Nanobody substitutions against a gammaproteobacterial putative transcriptional regulator

A lysine on one strand of the target, a putative transcriptional regulator from Gammaproteobacteria, was the most distinctive residue of this site: the starting nanobody both packed against it and hydrogen-bonded to it. All structures and binding effects described here were predicted by computation, not measured.

Target sequence: MKPDTENTTSTSVKAIEHRSPCPIARSLDLMGDRWTLLIMRDALFLKGRTFADFCASRERIPTNLLSDRLRKLVGLGLLDKVPYQERPPRFEYIPTERGKALKPMLRAMKVFGEQHLDGHTKT

Starting nanobody, numbered sequentially rather than by an antibody scheme: QVQLVESGGGLVQAGGSLRLSCAASGAIDRLWTMTWFRQAPGKEREFVAAVNRLTGSTTYLPSVKGRFTISRDNAKNTVYLQMSSLKPEDTAVYYCGGFNDLSKSDPDTKMYWGQGTQVTVSS

The predicted pose of the binder on its target:
């Protein structure tokens, strides 16, 4: 007997997208971890492009988490993975137009941090 | 597996135009990036252009930006490179390449390549 729903019984798809209709909550579902927005900060404002560039960030993201977060950002359409070398294959991660839409949010976070939190960065 | 077949190369006068096609077959989905590289005699292959098949985002080698346009037709699994204002230095074998955007980090990303199509620009 099928459940009385319109969609599949897969919980991962529906649970993620329908935790809340609030746009802030939906944004946090995608980027609310400690690392994702820092990667976007580096890509959007600090010209970070390569895996090595992101590894060199001040916060020193662990390499396994960086790999996972870059894959997520590409899958969300916020970065494009673009080859620049054939042998061995090497890639740059370039902000998309959708990714660039994060700039105002990151600027607001920076302003809040500078004005209201101890230990703000010099950037 | 994935097979890539280029076509549309040929001889053209400087200032002329040419359109290359790359037909992809096999295990292709929307999450693939398709790319063009070129190799001039005695030189290494160099990146020319890329398009993300999901988002449509494009990236270009600076020296061809404004003259070359990469585009996609997802229904036909085909990527095009429209080349305009061709110069003798554009003479090369043009290779279509591709990879899955959600593949793991750079060392684990498998690139697929076509056999190439010759473009010759006479002065």

That lysine, Lys81, faced the binder's CDR3, which also reached the target's Arg71 and Val74 on a helix and Phe91 and Tyr93 on a strand. The binder's framework, CDR1 and CDR2 covered the target from Asp80 to Glu86. Each mutant was compared with the baseline, the best design up to that point.

The first mutant combined Ser103Val and Pro107Ala in CDR3. Ser103 had only grazed the target's Arg71 and Lys81, and Pro107 had no lasting contact. In terms of predicted binding, the pair was an improvement and became the baseline. Val103 took over a backbone hydrogen bond to Lys81 from the binder's Lys104, which now lay against the target's Ser67 and Arg71. The binder's Asp106 gained a salt bridge to Lys81, while Ala107 made no steady contact. The loop seemed to have settled differently, though neither substitution could be credited alone.

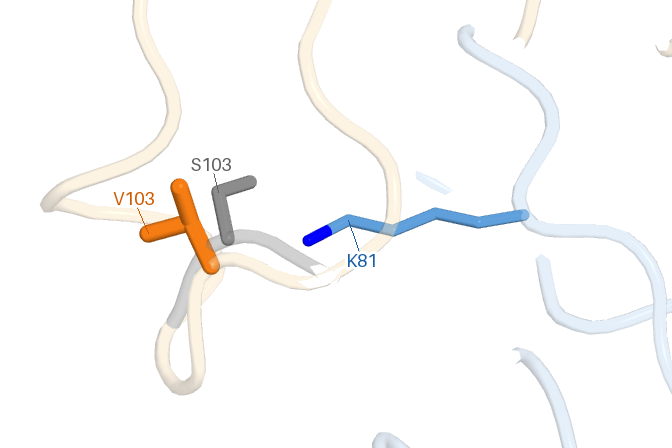
Ser103Val beside the target's Lys81, with the old side chain in gray, the new one in orange and target residues in blue. In every panel, a dashed line is a polar contact in that particular model; the text goes by what most predictions agree on, which may be fewer bonds.

Phe99Ile changed a CDR3 residue that rested on the target's Lys81, Pro83 and Phe91. This form was predicted to grip about as tightly, and the baseline stayed. Isoleucine kept those contacts, suggesting that a branched hydrocarbon could stand in for the ring. Elsewhere, the binder's Thr33 gained a hydrogen bond to the Lys81 backbone, while its Phe37 lost the target's Glu86 and its Met111 lost Phe91.

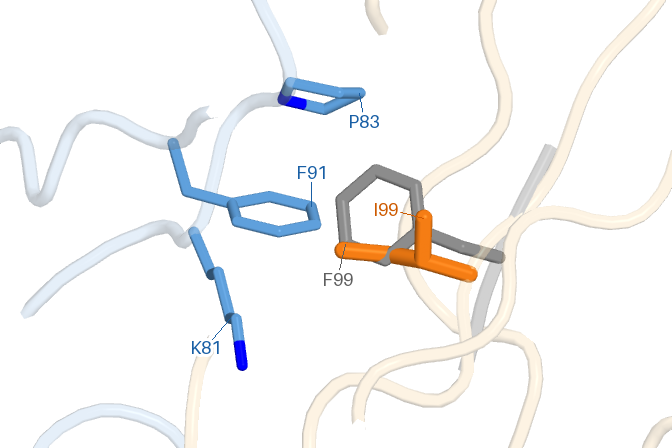
Phe99Ile with the target's Lys81, Pro83 and Phe91.

Ser105Ala removed a CDR3 hydroxyl at a position that just brushed the target's Lys81. The modelled binder ended up binding about as well as before, and the substitution was not kept. Alanine was equally peripheral, so the hydroxyl probably contributed little. The binder's Asp106 lost its salt bridge to Lys81 and its packing on Tyr93, at no evident cost.

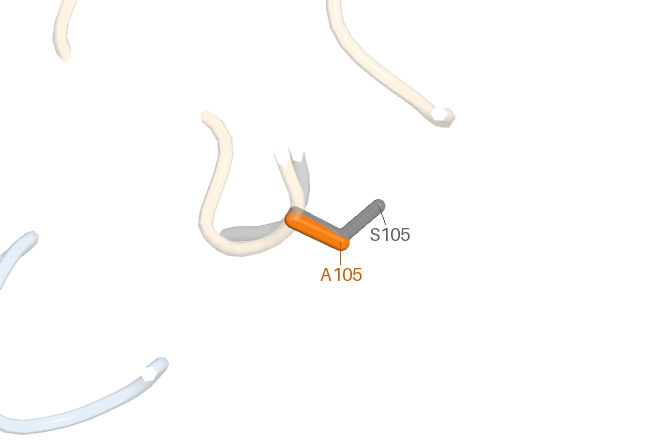
Ser105Ala, with no target residue near enough to be drawn.

Ser57Lys came with Leu102Ile. In CDR2, Ser57 had hydrogen-bonded to the target's Asp80; in CDR3, Leu102 had leaned on the target's Arg71 and Val74. For predicted binding, this was a large step backward, and no reliable complex emerged. Lysine might have been too long for the serine's place despite the nearby acid, or isoleucine's branch near the backbone might have fitted the helix poorly.

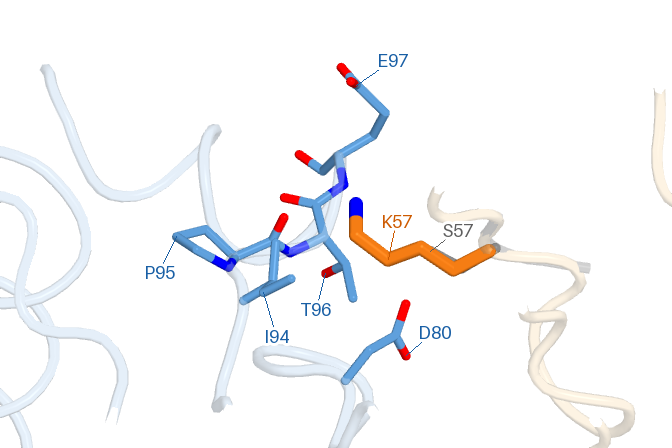
Ser57Lys laid onto the earlier design's pose, with the target's Asp80, Ile94, Pro95, Thr96 and Glu97.

Leu102His changed that same contact with the target's Arg71 and Val74, this time alone. This form was expected to grip far less tightly. Histidine hardly reached Arg71 and lost Val74, and the binder's Val103 lost its backbone bond to Lys81. A flat, polar ring was probably a poor replacement for leucine against valine and the hydrocarbon stem of arginine.

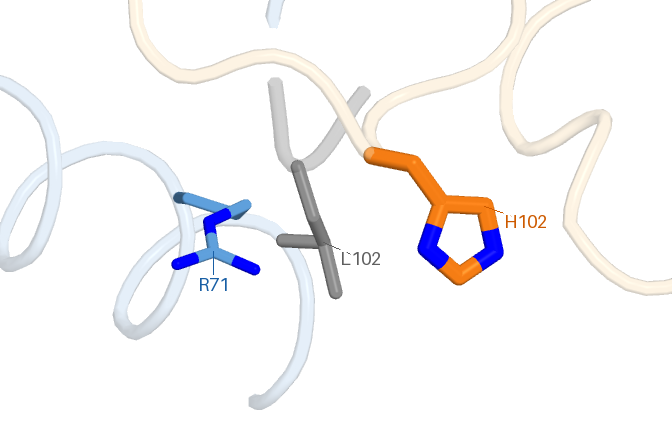
Leu102His with the target's Arg71, the old binder laid onto the new pose.

Thr35Glu was paired with Leu102Ile. Thr35 in CDR1 had sat against the target's Pro83, and Leu102 against its Arg71 and Val74. The binder ended up with much worse predicted binding and could not be placed with confidence. Burying a carboxylate against proline would plausibly be costly, but Leu102Ile could also have been responsible.

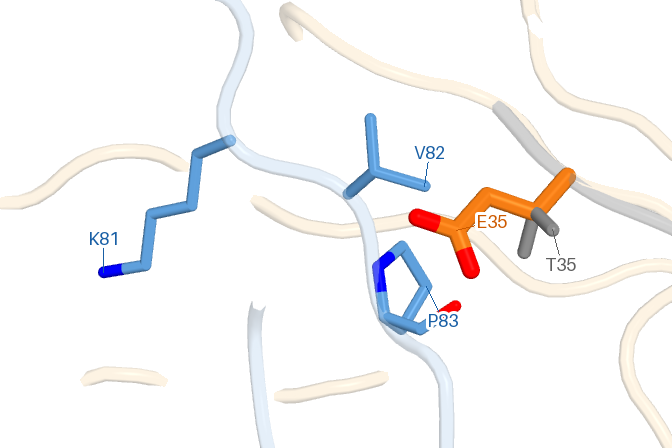
Thr35Glu laid onto the earlier design's pose, with the target's Lys81, Val82 and Pro83.

Asn52Lys and Phe99Trp were made together. Asn52 in CDR2 by now only skimmed the target's Asp80, while Phe99 lay on its Lys81, Pro83 and Phe91. In terms of computed binding, the pair was a major setback, with no dependable pose. Tryptophan may have overfilled a space that accepted phenylalanine or isoleucine, although the lysine's effect could not be separated.

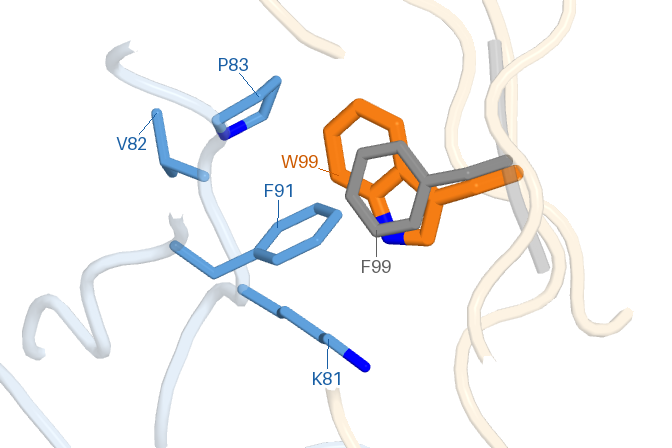
Phe99Trp with the target's Lys81, Val82, Pro83 and Phe91.

Asp101Pro replaced a CDR3 acid that lay against the target's Val74. The proline form was predicted to grip more tightly and became the baseline. Pro101 kept Val74 and added packing on Lys81. A compact nonpolar ring likely suited that surface better than a charge, and may also have stiffened the loop. The gain came even though the binder's Arg45 drew close to the target's like-charged Arg87.

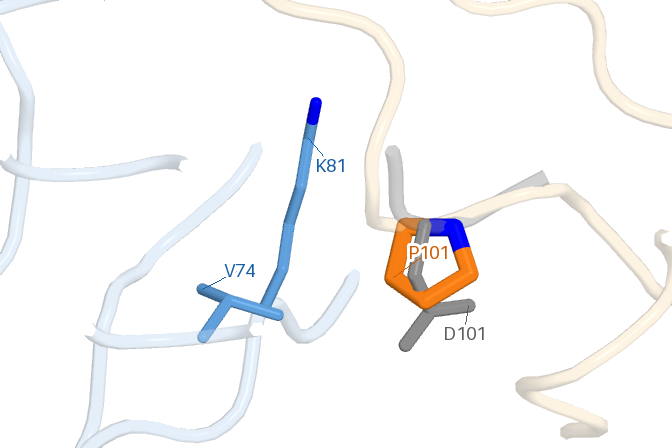
Asp101Pro with the target's Val74 and Lys81, the old binder laid onto the new pose.

Asp29Asn was combined with Pro101Trp. Asp29 in CDR1 had no stable target contact, whereas Pro101 touched Val74 and Lys81. The modelled binder ended up binding far worse. Asn29 remained uninvolved, and Trp101 kept proline's partners and added the target's Gly75. However, the binder's Leu102 lost Val74, its Val103 lost the backbone bond to Lys81, and its Lys104 left Ser67. The bulky ring probably displaced the loop, though it was not tested alone.

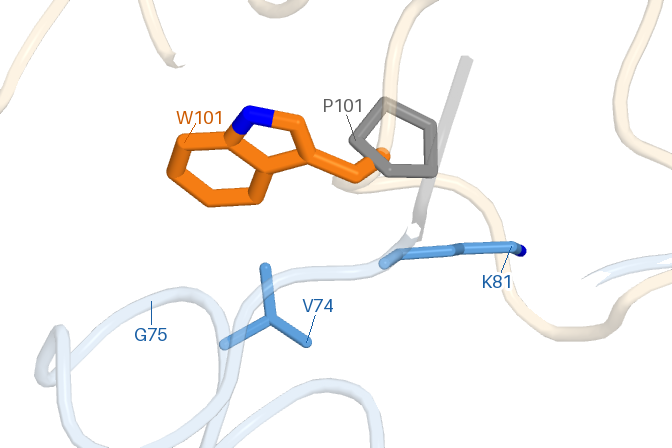
Pro101Trp with the target's Val74, Gly75 and Lys81.

Arg53Ser and Leu54Thr changed CDR2 residues that had no persistent contact with the target. For predicted binding, they were neither a gain nor a loss, and they were not carried forward. The replacements made no steady contact either, which likely explained the indifference, although the binder's Leu102 lost its packing on Arg71.

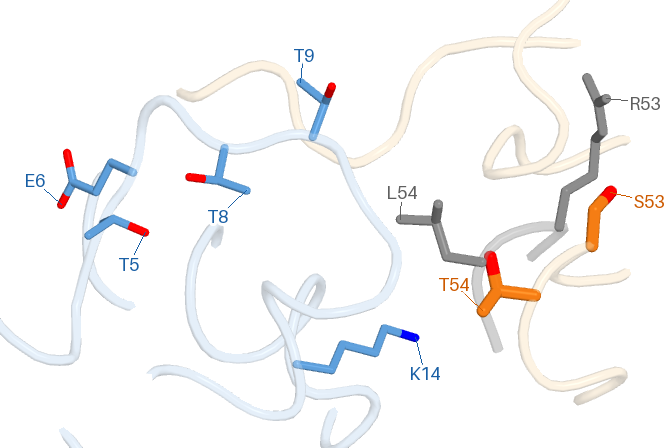
Arg53Ser and Leu54Thr with the target's Thr5, Glu6, Thr8, Thr9 and Lys14.

Thr35Asp and Ser57Gly altered the binder's packing on Pro83 and its hydrogen bond to Asp80, respectively. This form was computed to grip much less tightly, and no convincing complex formed. An acid again occupied the position facing proline, and glycine lacked serine's hydroxyl. Either could have mattered.

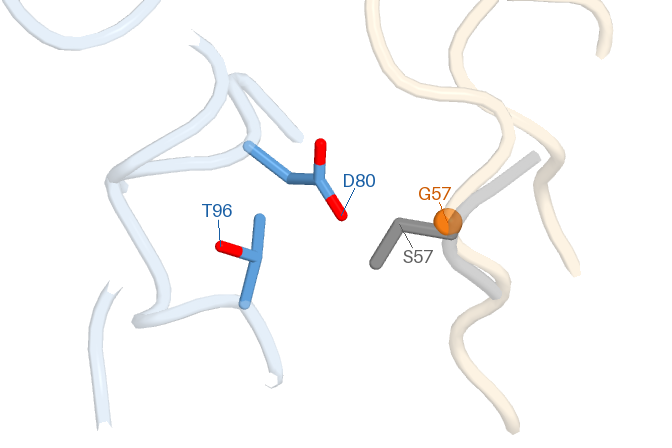
Ser57Gly laid onto the earlier design's pose, with the target's Asp80 and Thr96.

Trp32His came with Ser105Trp. Trp32 in CDR1 had no regular target contact, and Ser105 only brushed Lys81. The binder ended up with better predicted binding, and both substitutions entered the baseline. His32 made no steady contact, but Trp105 spread across the target's Phe51, Asn64 and Ser67. The binder's Lys104 gained a hydrogen bond to Asn64 and exchanged packing on the target's Asp68 for a salt bridge. The large ring seemed to reach helical surface that serine and alanine could not, though a contribution from His32 remained possible.

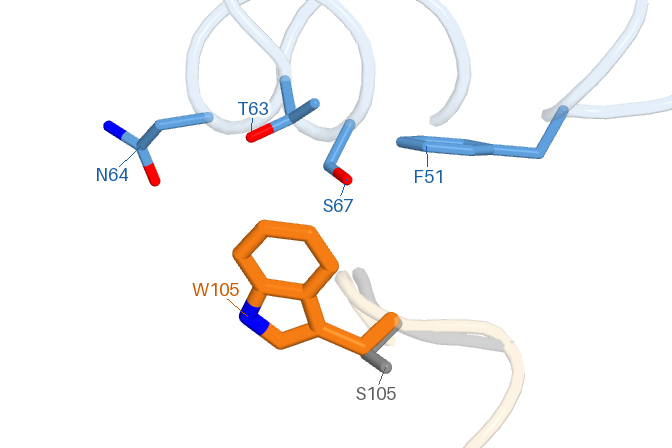
Ser105Trp with the target's Phe51, Thr63, Asn64 and Ser67.

Phe99Pro and Leu102Ile changed the CDR3 residues lying on the target's Lys81, Pro83 and Phe91 and on its Arg71 and Val74. In terms of expected binding, this was a long step backward, leaving no trustworthy pose. Proline may have distorted the backbone or underfilled the space. Every mutant containing Leu102Ile had fared badly, but always alongside another suspect substitution.

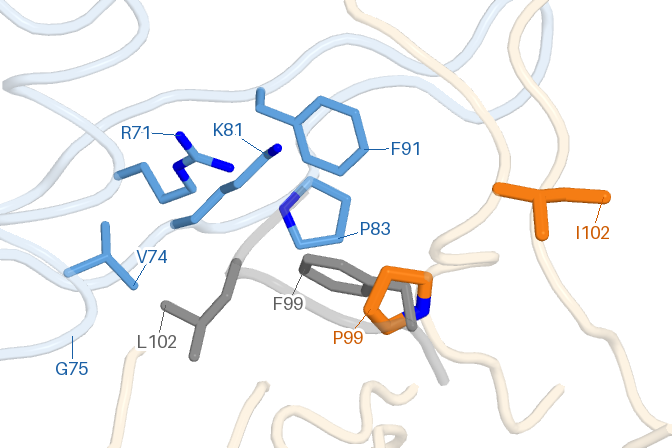
Phe99Pro and Leu102Ile laid onto the earlier design's pose, with the target's Arg71, Val74, Gly75, Lys81, Pro83 and Phe91.

Phe99Lys, made alone, replaced the ring resting on the target's Lys81, Pro83 and Phe91. The lysine form was predicted to grip far less tightly, and its placement was uncertain. Since isoleucine had been tolerated, the likely problem was a positive charge in a nonpolar patch beside the target's own lysine.

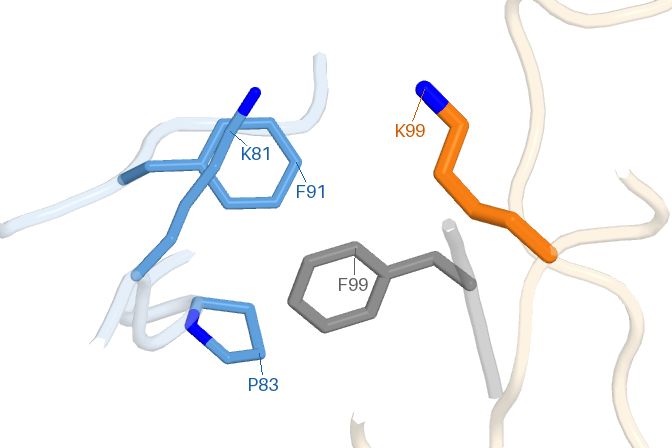
Phe99Lys laid onto the earlier design's pose, with the target's Lys81, Pro83 and Phe91.

Trp105Tyr changed the CDR3 ring covering the target's Phe51, Asn64 and Ser67. The modelled binder ended up binding about as well as before, so tryptophan stayed. Tyrosine retained only Ser67, while the binder's Lys104 gained packing on Asp68. The contacts with Phe51 and Asn64 thus appeared dispensable, and a smaller aromatic ring may have been enough.

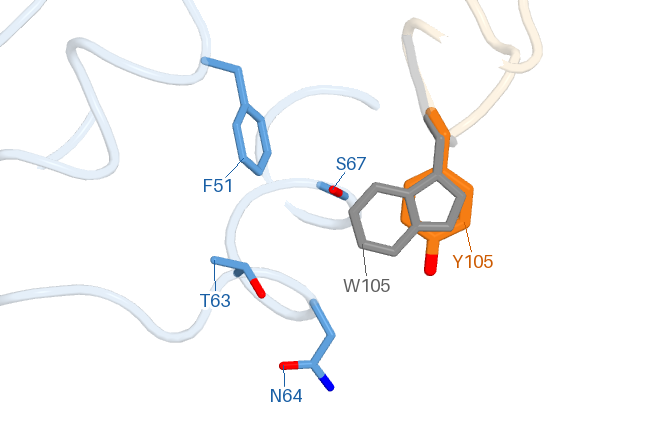
Trp105Tyr with the target's Phe51, Thr63, Asn64 and Ser67.

The best design carried Trp32His, Asp101Pro, Ser103Val, Ser105Trp and Pro107Ala. It had a confidently modelled interface and far better predicted binding than the starting nanobody.

Final sequence: QVQLVESGGGLVQAGGSLRLSCAASGAIDRLHTMTWFRQAPGKEREFVAAVNRLTGSTTYLPSVKGRFTISRDNAKNTVYLQMSSLKPEDTAVYYCGGFNPLVKWDADTKMYWGQGTQVTVSS

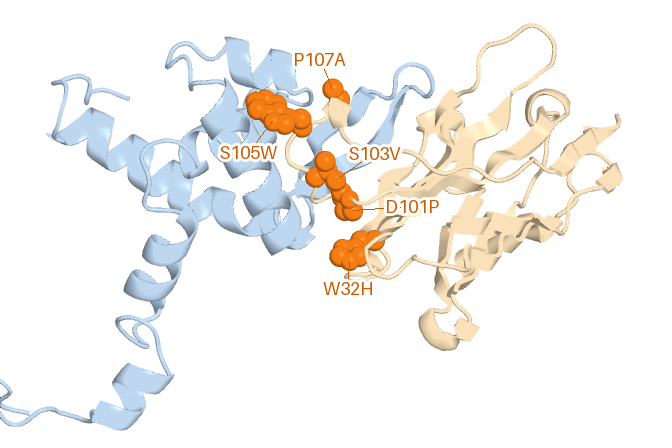
The final complex, with the target in pale blue, the binder in pale orange and side chains that differ from the start as orange spheres.

The predictions favored a CDR3 with well-fitted nonpolar side chains: phenylalanine or isoleucine at binder position 99 against the target's Lys81, Pro83 and Phe91, proline at 101 against Val74 and Lys81, and leucine at 102 against Arg71 and Val74. Tryptophan or tyrosine suited 105, near Ser67. Around these, the binder's Lys104 paired with Asp68, and its Asp106 and Thr109 made polar contacts with Lys81. The binder's Phe37, Arg45, Phe47, Thr59, Met111 and Trp113 held the target's Val82 to Glu86 stretch but were never varied. Binder positions 53 and 54 tolerated change.

The clearest things to avoid were lysine at 99 and histidine at 102. On evidence from paired substitutions only, the predictions also favored keeping the binder's small, polar Thr35 and Ser57, and avoiding lysine at 52, tryptophan or proline at 99, tryptophan at 101 and isoleucine at 102.